# Side-chain replacements in a nanobody against ribosomal protein bL21

The starting design was a 122-residue nanobody positioned mainly against the strands of large ribosomal subunit protein bL21. All structures and binding effects described here, however plausible, were computed rather than measured.

Target: MYAVIKTGGKQYRVEVGNKLKVETLPAEVGSDIQLDQVLMIADGEAISAGAPLLDQAKVSATVVSHGRHDKIRIFKMRRRKHYRKQQGHRQNYTEIQITGISA

Starting design: QVQLVESGGGLVQAGASLRLSCAASGSYDEDNFHYMGWYRQAPGKQRELVAAIISIDDGTNYADSVKGRFTISRDRAKNMVYLQMNSLKPEDTAVYYCNFIDHTDYRVTESWGQGTQVTVSS

Backbone model:
Amino acid sequence: MYAVIKTGGKQYRVEVGNKLKVETLPAEVGSDIQLDQVLMIADGEAISAGAPLLDQAKVSATVVSHGRHDKIRIFKMRRRKHYRKQQGHRQNYTEIQITGISA
Amino acid sequence: QVQLVESGGGLVQAGASLRLSCAASGSYDEDNFHYMGWYRQAPGKQRELVAAIISIDDGTNYADSVKGRFTISRDRAKNMVYLQMNSLKPEDTAVYYCNFIDHTDYRVTESWGQGTQVTVSS
């Protein structure tokens, strides 16, 4: 059984127990949240799809942490002697653990 | 708009294999959530899901009656979806339809092929 959710402009396939890093959410660590943009739930041969959202579906999660990604090193393919190794862009994230999926 | 053409149906004996193909053409945004599936309809019965494959990670779903015998797969470069049907049974006799579901931010659109007949004789 899995759901497809949309948060922070991205879509994720999730199952109960999965941990994932998503765009920052305003909830405190340890709190329970519901993800309200559910696109689809699949359970064997039963598929429930929204038009575009499943308004009655619930995907529950617990906030595990907030953080920032490590700095991304971008290797530029250049003929120069020295690579430019570093861009200082770090994106904030919230790590969540999926606790429930219900239609 | 996506157009779908199924092929690969035919008459086979029980225990045989067939591979159905579904060619998708037209335009859609690859970055939107979308999924493709195979459905079938036997005479006097309602259309039922056989298998589906989703855009995010090629995650799959199967009807219980076909698990372990059928495999859905996708070739993104060719815009093809396949259904490999092994160990065919007379109960698998049906018209098989491919579909495409496109999830935009504002609506869901659904495209169907014309269907391909699969007949399994005992």

Numbering is sequential along each chain and follows no antibody scheme. In CDR1, F33 and Y35 covered a nonpolar patch formed by target V4, L39, M40 and A49. In CDR2, I54, I56 and N61 lay across target Y2, V4, Q11, Y12, R13 and M40, while D57 formed a salt bridge with target R13. CDR3 met the target's G50–P52 loop through H103 and V108, and its D105 paired with target K6. Framework L49, A63 and D64 sat near target E45.

## F33Y and G59D

The first mutant combined F to Y at position 33 with G to D at position 59. F33 had packed against target V4, L39 and M40, while G59 had grazed target Y2 and R13. This binder was predicted to underperform the starting design. It had no reliable pose, and neither replacement could be singled out from this mutant alone.

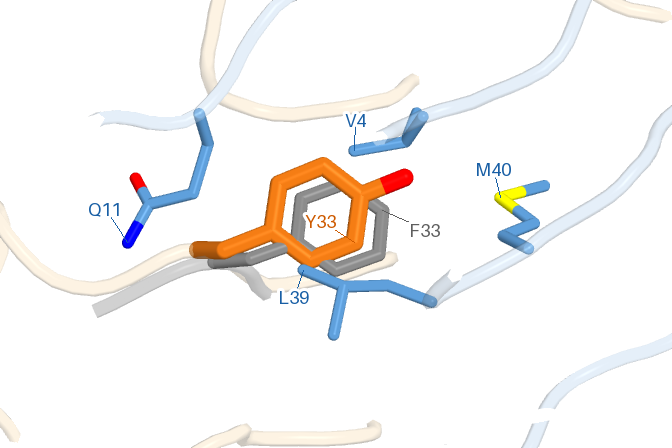
F33Y overlaid on the earlier pose, with the old side chain gray, the new one orange and target V4, Q11, L39 and M40 blue. Throughout, dashed lines are the polar contacts of just the one model drawn; only those that persist from model to model count as bonds in the text.

## G59Y

G to Y at position 59 replaced the glycine near target Y2 and R13. The replacement improved predicted binding and was carried forward. Y59 packed against both residues, probably because its ring offered a broad face to the target's tyrosine and arginine where glycine had no side chain.

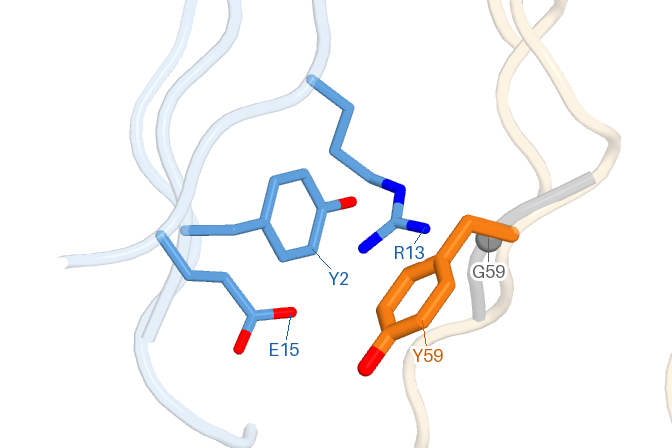
G59Y beside target Y2, R13 and E15.

## D105Q

D to Q at position 105 replaced the salt-bridge partner of target K6. All told, the variant was expected to bind about as well as the best design so far, and was not kept. Q105 only brushed target P52, and binder H103 lost a hydrogen bond to that proline's backbone. The ion pair apparently added little, as is common at protein surfaces.

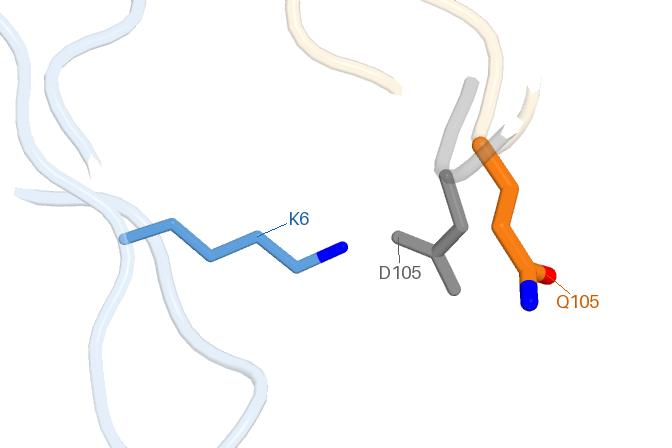
D105Q with target K6.

## F33N

F to N at position 33 replaced the ring lying against target V4, Q11, L39 and M40. This binder was predicted to fall far short of the best design so far. No dependable pose emerged, plausibly because a short, polar amide could not cover the largely nonpolar patch.

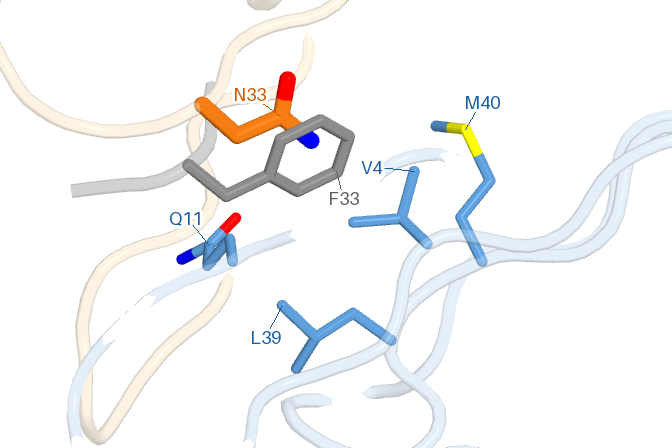
F33N among target V4, Q11, L39 and M40.

## D31M and I54Y

This mutant paired D to M at position 31 with I to Y at position 54. D31 had grazed target Q11, and I54 had rested on target Y2, R13 and M40. Together the replacements made modelled binding much worse and left the pose uncertain. Tyrosine may have crowded the site, but the two effects were not separated.

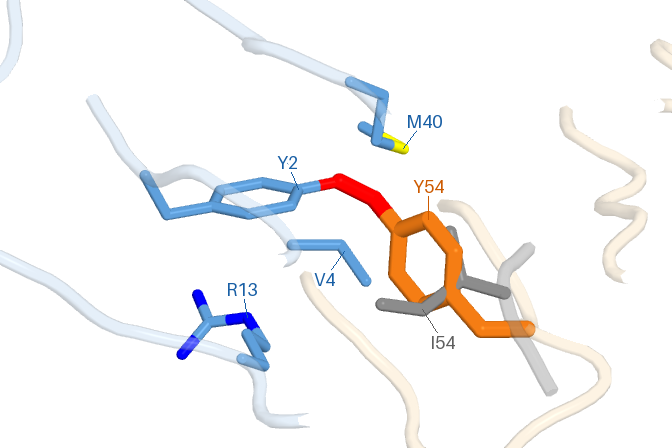
I54Y with target Y2, V4, R13 and M40.

## H103D

H to D at position 103 replaced a residue that contacted target L39 and G50 and hydrogen-bonded to the target's P52 backbone. The variant was predicted to bind far more weakly. It could not be placed reliably, perhaps because a carboxylate would shed water beside this nonpolar surface without gaining a charged partner.

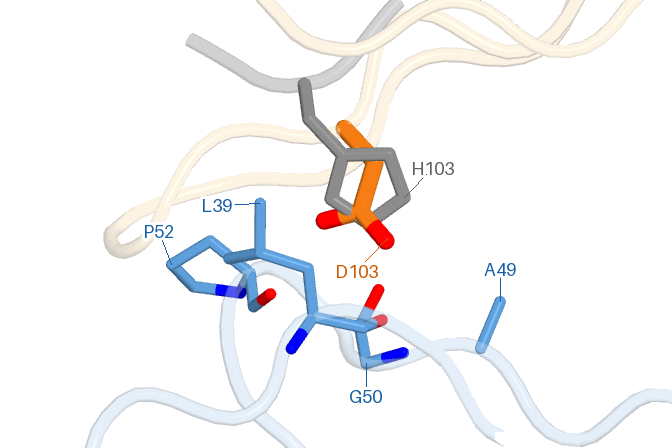
H103D overlaid on the earlier pose, with target L39, A49, G50 and P52.

## H103I and V108Y

H to I at position 103 was combined with V to Y at position 108. H103 had contacted target L39, G50 and P52, and V108 target A51 and P52. This binder was predicted to outbind the best design so far, and both replacements were retained.

I103 packed against target L39 and A49, and Y108 against target A49 and G50. Binder D31 gained a backbone hydrogen bond to target Q11, while binder I54 lost contact with target Y2. Better nonpolar coverage could explain the gain, although neither replacement could be credited individually.

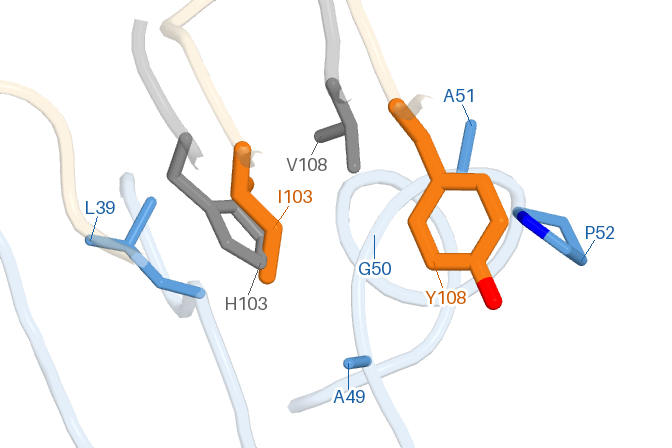
H103I and V108Y with target L39, A49, G50, A51 and P52.

## D57S and T104A

D to S at position 57 accompanied T to A at position 104. D57 had formed the salt bridge with target R13, and T104 had lightly touched target L54. The pair made computed binding much worse, with no credible pose. Lost charge pairing or altered loop shape may have contributed, but the cause was unresolved.

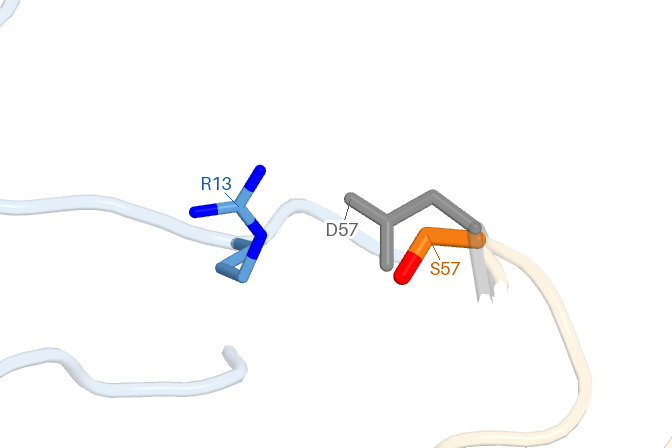
D57S overlaid on the earlier pose, with target R13.

## N32H and D105H

This mutant carried N to H at position 32 and D to H at position 105. N32 had skimmed target Q11, while D105 had paired with target K6 and hydrogen-bonded to target Q37. Overall, the variant was expected to bind more weakly. H32 made no lasting contact, and H105 kept only the Q37 bond. Since D105Q had lost the salt bridge without evident cost, that loss alone seemed an insufficient explanation.

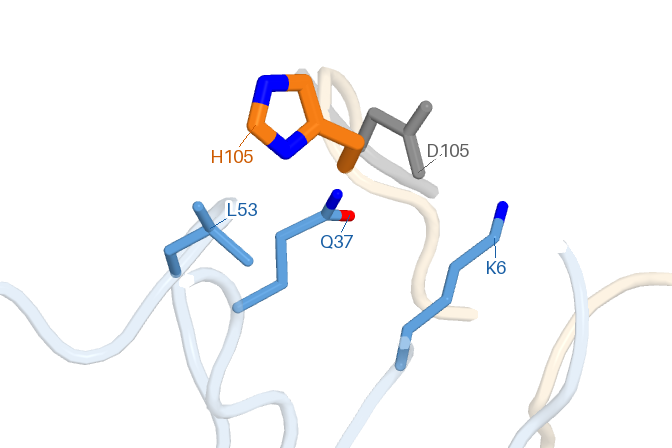
D105H with target K6, Q37 and L53.

## F33V and Y108R

F to V at position 33 was paired with Y to R at position 108. F33 had covered target V4, L39 and M40, and Y108 target A49 and G50. This binder was predicted to underperform the best design so far.

V33 reached only target Q11, whereas R108 kept the tyrosine's contacts and added a hydrogen bond to the target's G50 backbone. Contacts also shifted elsewhere, with binder D31 losing its bond to target Q11 and binder N61 trading target Y2 for the G44 backbone. Uncovering the nonpolar patch was a plausible cause, though it was not isolated.

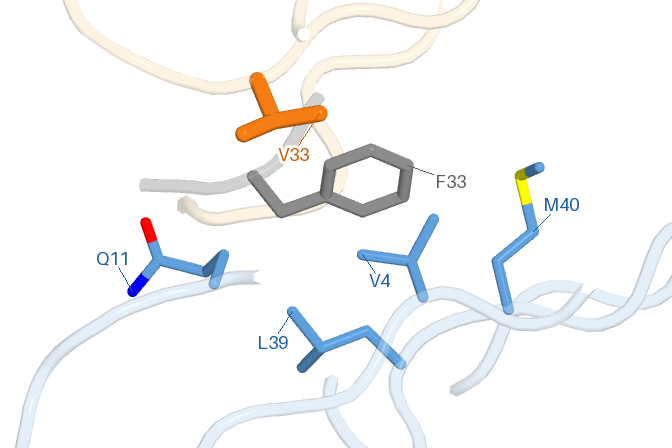
F33V among target V4, Q11, L39 and M40.

## D31L and I54W

D to L at position 31 was combined with I to W at position 54. D31 had made a backbone hydrogen bond to target Q11, and I54 had packed against target M40. The replacements sharply reduced predicted binding and left no trustworthy pose. As with I54Y, crowding was possible, but position 31 had again changed too.

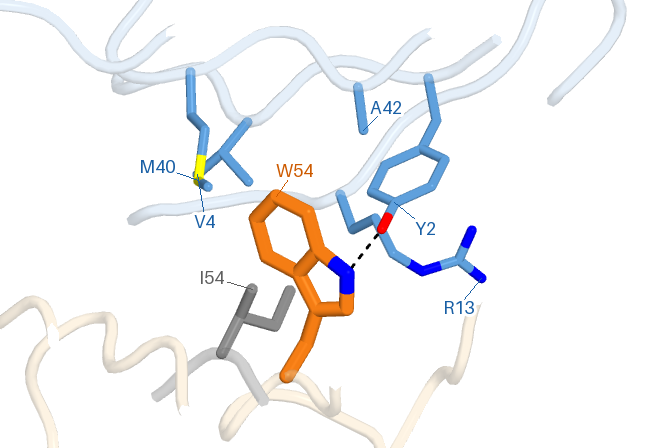
I54W with target Y2, V4, R13, M40 and A42.

## D57W and Y59Q

D to W at position 57 accompanied Y to Q at position 59. D57 had paired with target R13, and Y59 had lain against target Y2 and R13. All told, the variant was expected to bind far more weakly, and its pose was uncertain. Disturbing two partners of the arginine at once may have been responsible.

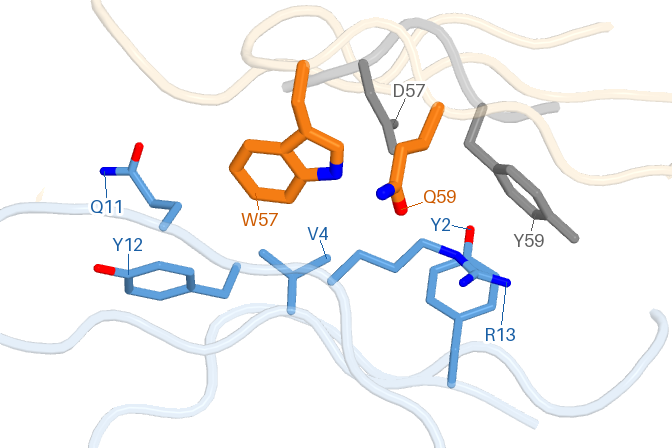
D57W and Y59Q with target Y2, V4, Q11, Y12 and R13.

## F33Y

F to Y at position 33 was tested alone, replacing the ring against target V4, L39 and M40. This binder was predicted to bind far worse than the best design so far, with no reliable pose. One added hydroxyl sufficed, suggesting a snug site with little room or no partner for a polar group.

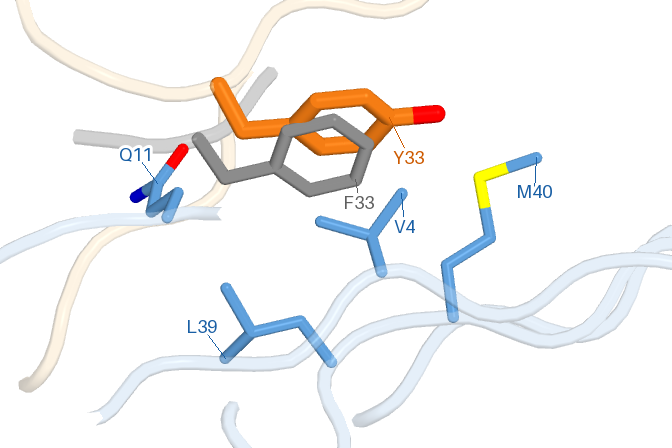
F33Y among target V4, Q11, L39 and M40.

## F33Q

F to Q at position 33 replaced the same contact with target V4, L39 and M40. The replacement made modelled binding much worse and gave no dependable pose. Although longer than asparagine, glutamine presumably also suited the nonpolar patch poorly.

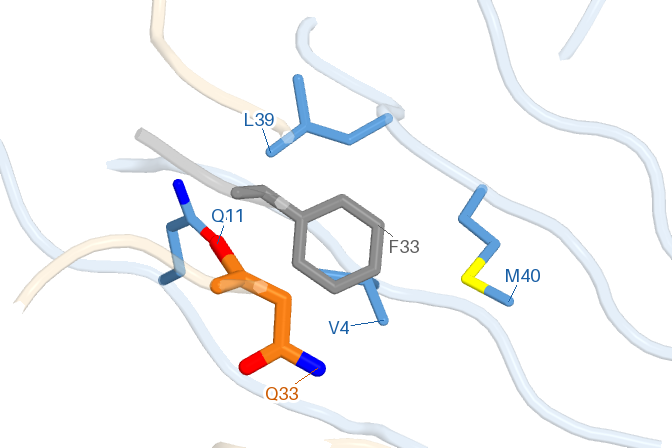
F33Q among target V4, Q11, L39 and M40.

## H34Q

H to Q at position 34 changed a residue with no persistent target contact. The variant was predicted to bind about as well, and H34 was retained. Q34 also stayed clear of the target, which probably explained the tolerance.

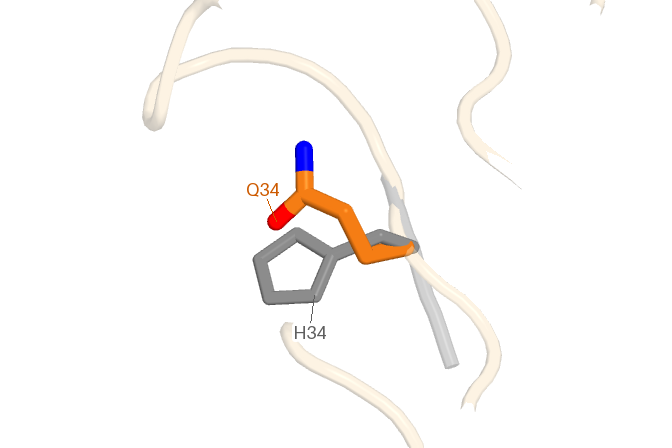
H34Q, with no target residue near enough to draw.

## I56Y and N61W

This mutant combined I to Y at position 56 with N to W at position 61. I56 had packed against target V4, Q11, Y12 and R13, while N61 had hydrogen-bonded to target Y2 and contacted target I47. This binder was predicted to trail the best design so far by a wide margin. No credible pose was found, and either large ring might have obstructed the fit.

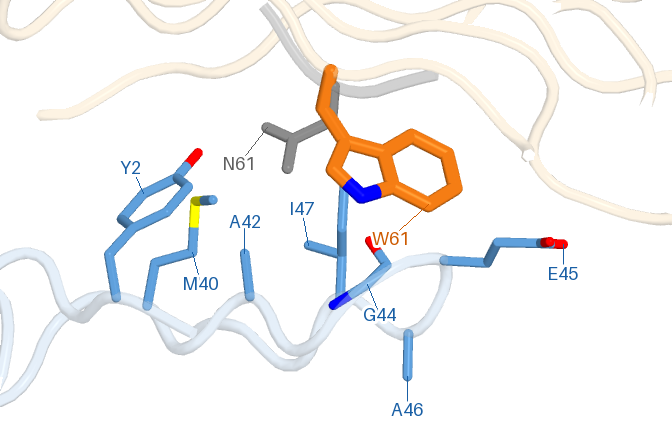
N61W overlaid on the earlier pose, with target Y2, M40, A42, G44, E45, A46 and I47.

## Y108T

Y to T at position 108 replaced the ring resting on target A49 and G50. The replacement improved predicted binding and was carried forward.

T108 hydrogen-bonded to the target's G50 backbone. Binder F33 regained contact with target Q11, and binder I54 with target Y2 and R13, while the salt bridge from binder D57 disappeared. R108 had also bonded to G50 in a mutant that fared worse, so the benefit may have depended on a compact residue letting the other loops settle.

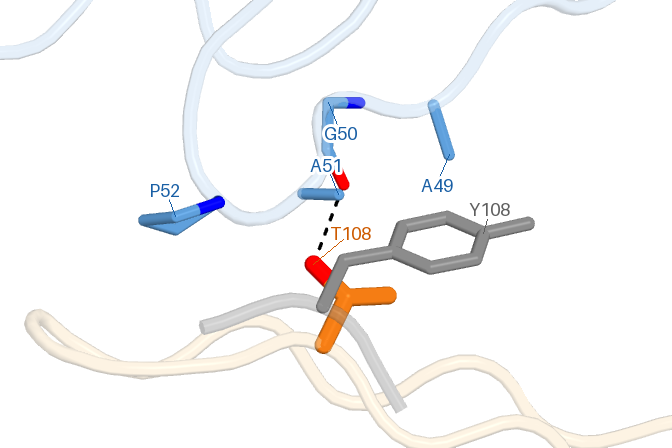
Y108T beside target A49, G50, A51 and P52.

## R107S

R to S at position 107 replaced a residue that only grazed target P52. Overall, the variant was expected to bind no differently, and was not adopted. S107 made similarly slight contact, suggesting a peripheral position.

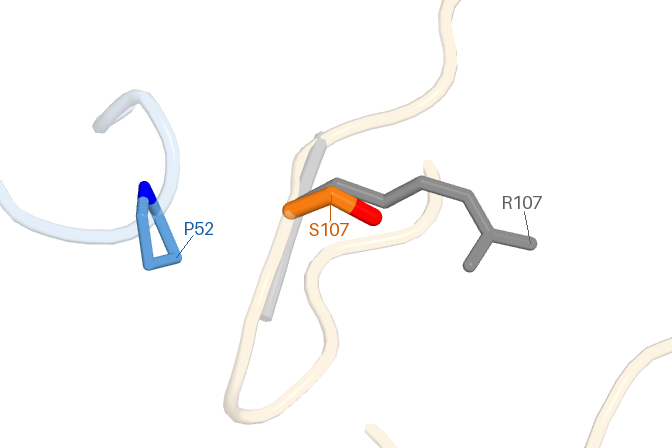
R107S with target P52.

## F33R and Y35L

F to R at position 33 was paired with Y to L at position 35. F33 had covered target V4, Q11, L39 and M40, and Y35 target M40, I47 and A49. This binder was predicted to fall far below the best design so far and had no reliable pose. A charge on the nonpolar patch was a likely liability, although the effect of leucine was not separated.

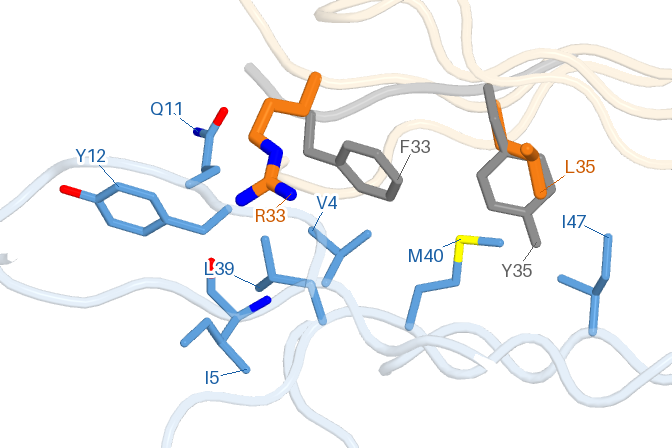
F33R and Y35L overlaid on the earlier pose, with target V4, I5, Q11, Y12, L39, M40 and I47.

## Final design

The best design overall carried G to Y at position 59, H to I at position 103 and V to T at position 108. It was predicted to bind far better than the starting design, with a confidently modelled interface.

Final sequence: QVQLVESGGGLVQAGASLRLSCAASGSYDEDNFHYMGWYRQAPGKQRELVAAIISIDDYTNYADSVKGRFTISRDRAKNMVYLQMNSLKPEDTAVYYCNFIDITDYRTTESWGQGTQVTVSS

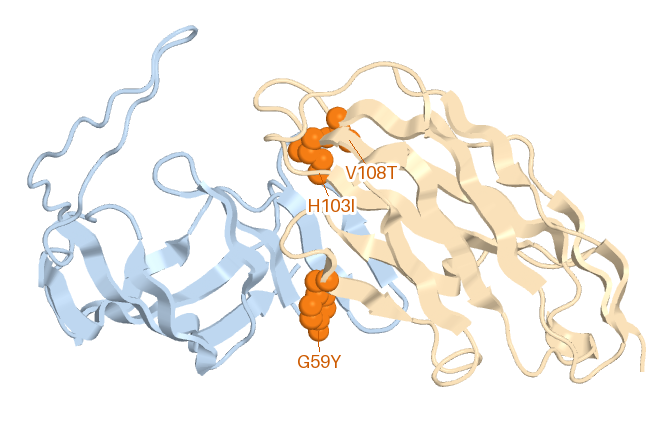
The final complex, with the target pale blue, the binder pale orange and side chains that differ from the start as orange spheres.

## What the predictions favored

The predictions favored close nonpolar coverage of target V4, L39 and M40. Binder F33 was central, since tyrosine, asparagine and glutamine each caused a large predicted loss, and no mutant replacing it improved. Binder Y35 extended this coverage to target I47 and A49. Nonpolar I103 suited the edge at target L39 and P52, although it was introduced in a pair, and aspartate there was strongly disfavored.

Around target Y2 and R13, the predictions favored an aromatic ring at binder position 59, alongside I54, I56 and the hydrogen-bonding N61. Large aromatics at positions 54, 56, 57 and 61 appeared best avoided, though all were tested in double mutants. At position 108, a small threonine bonding to the target's G50 backbone was preferred to tyrosine.

Salt bridges seemed secondary. The one to target K6 was dispensable, and the final design lacked the one to target R13, although both mutants replacing binder D57 fared poorly. Binder positions 34 and 107 each tolerated a polar replacement without predicted gain.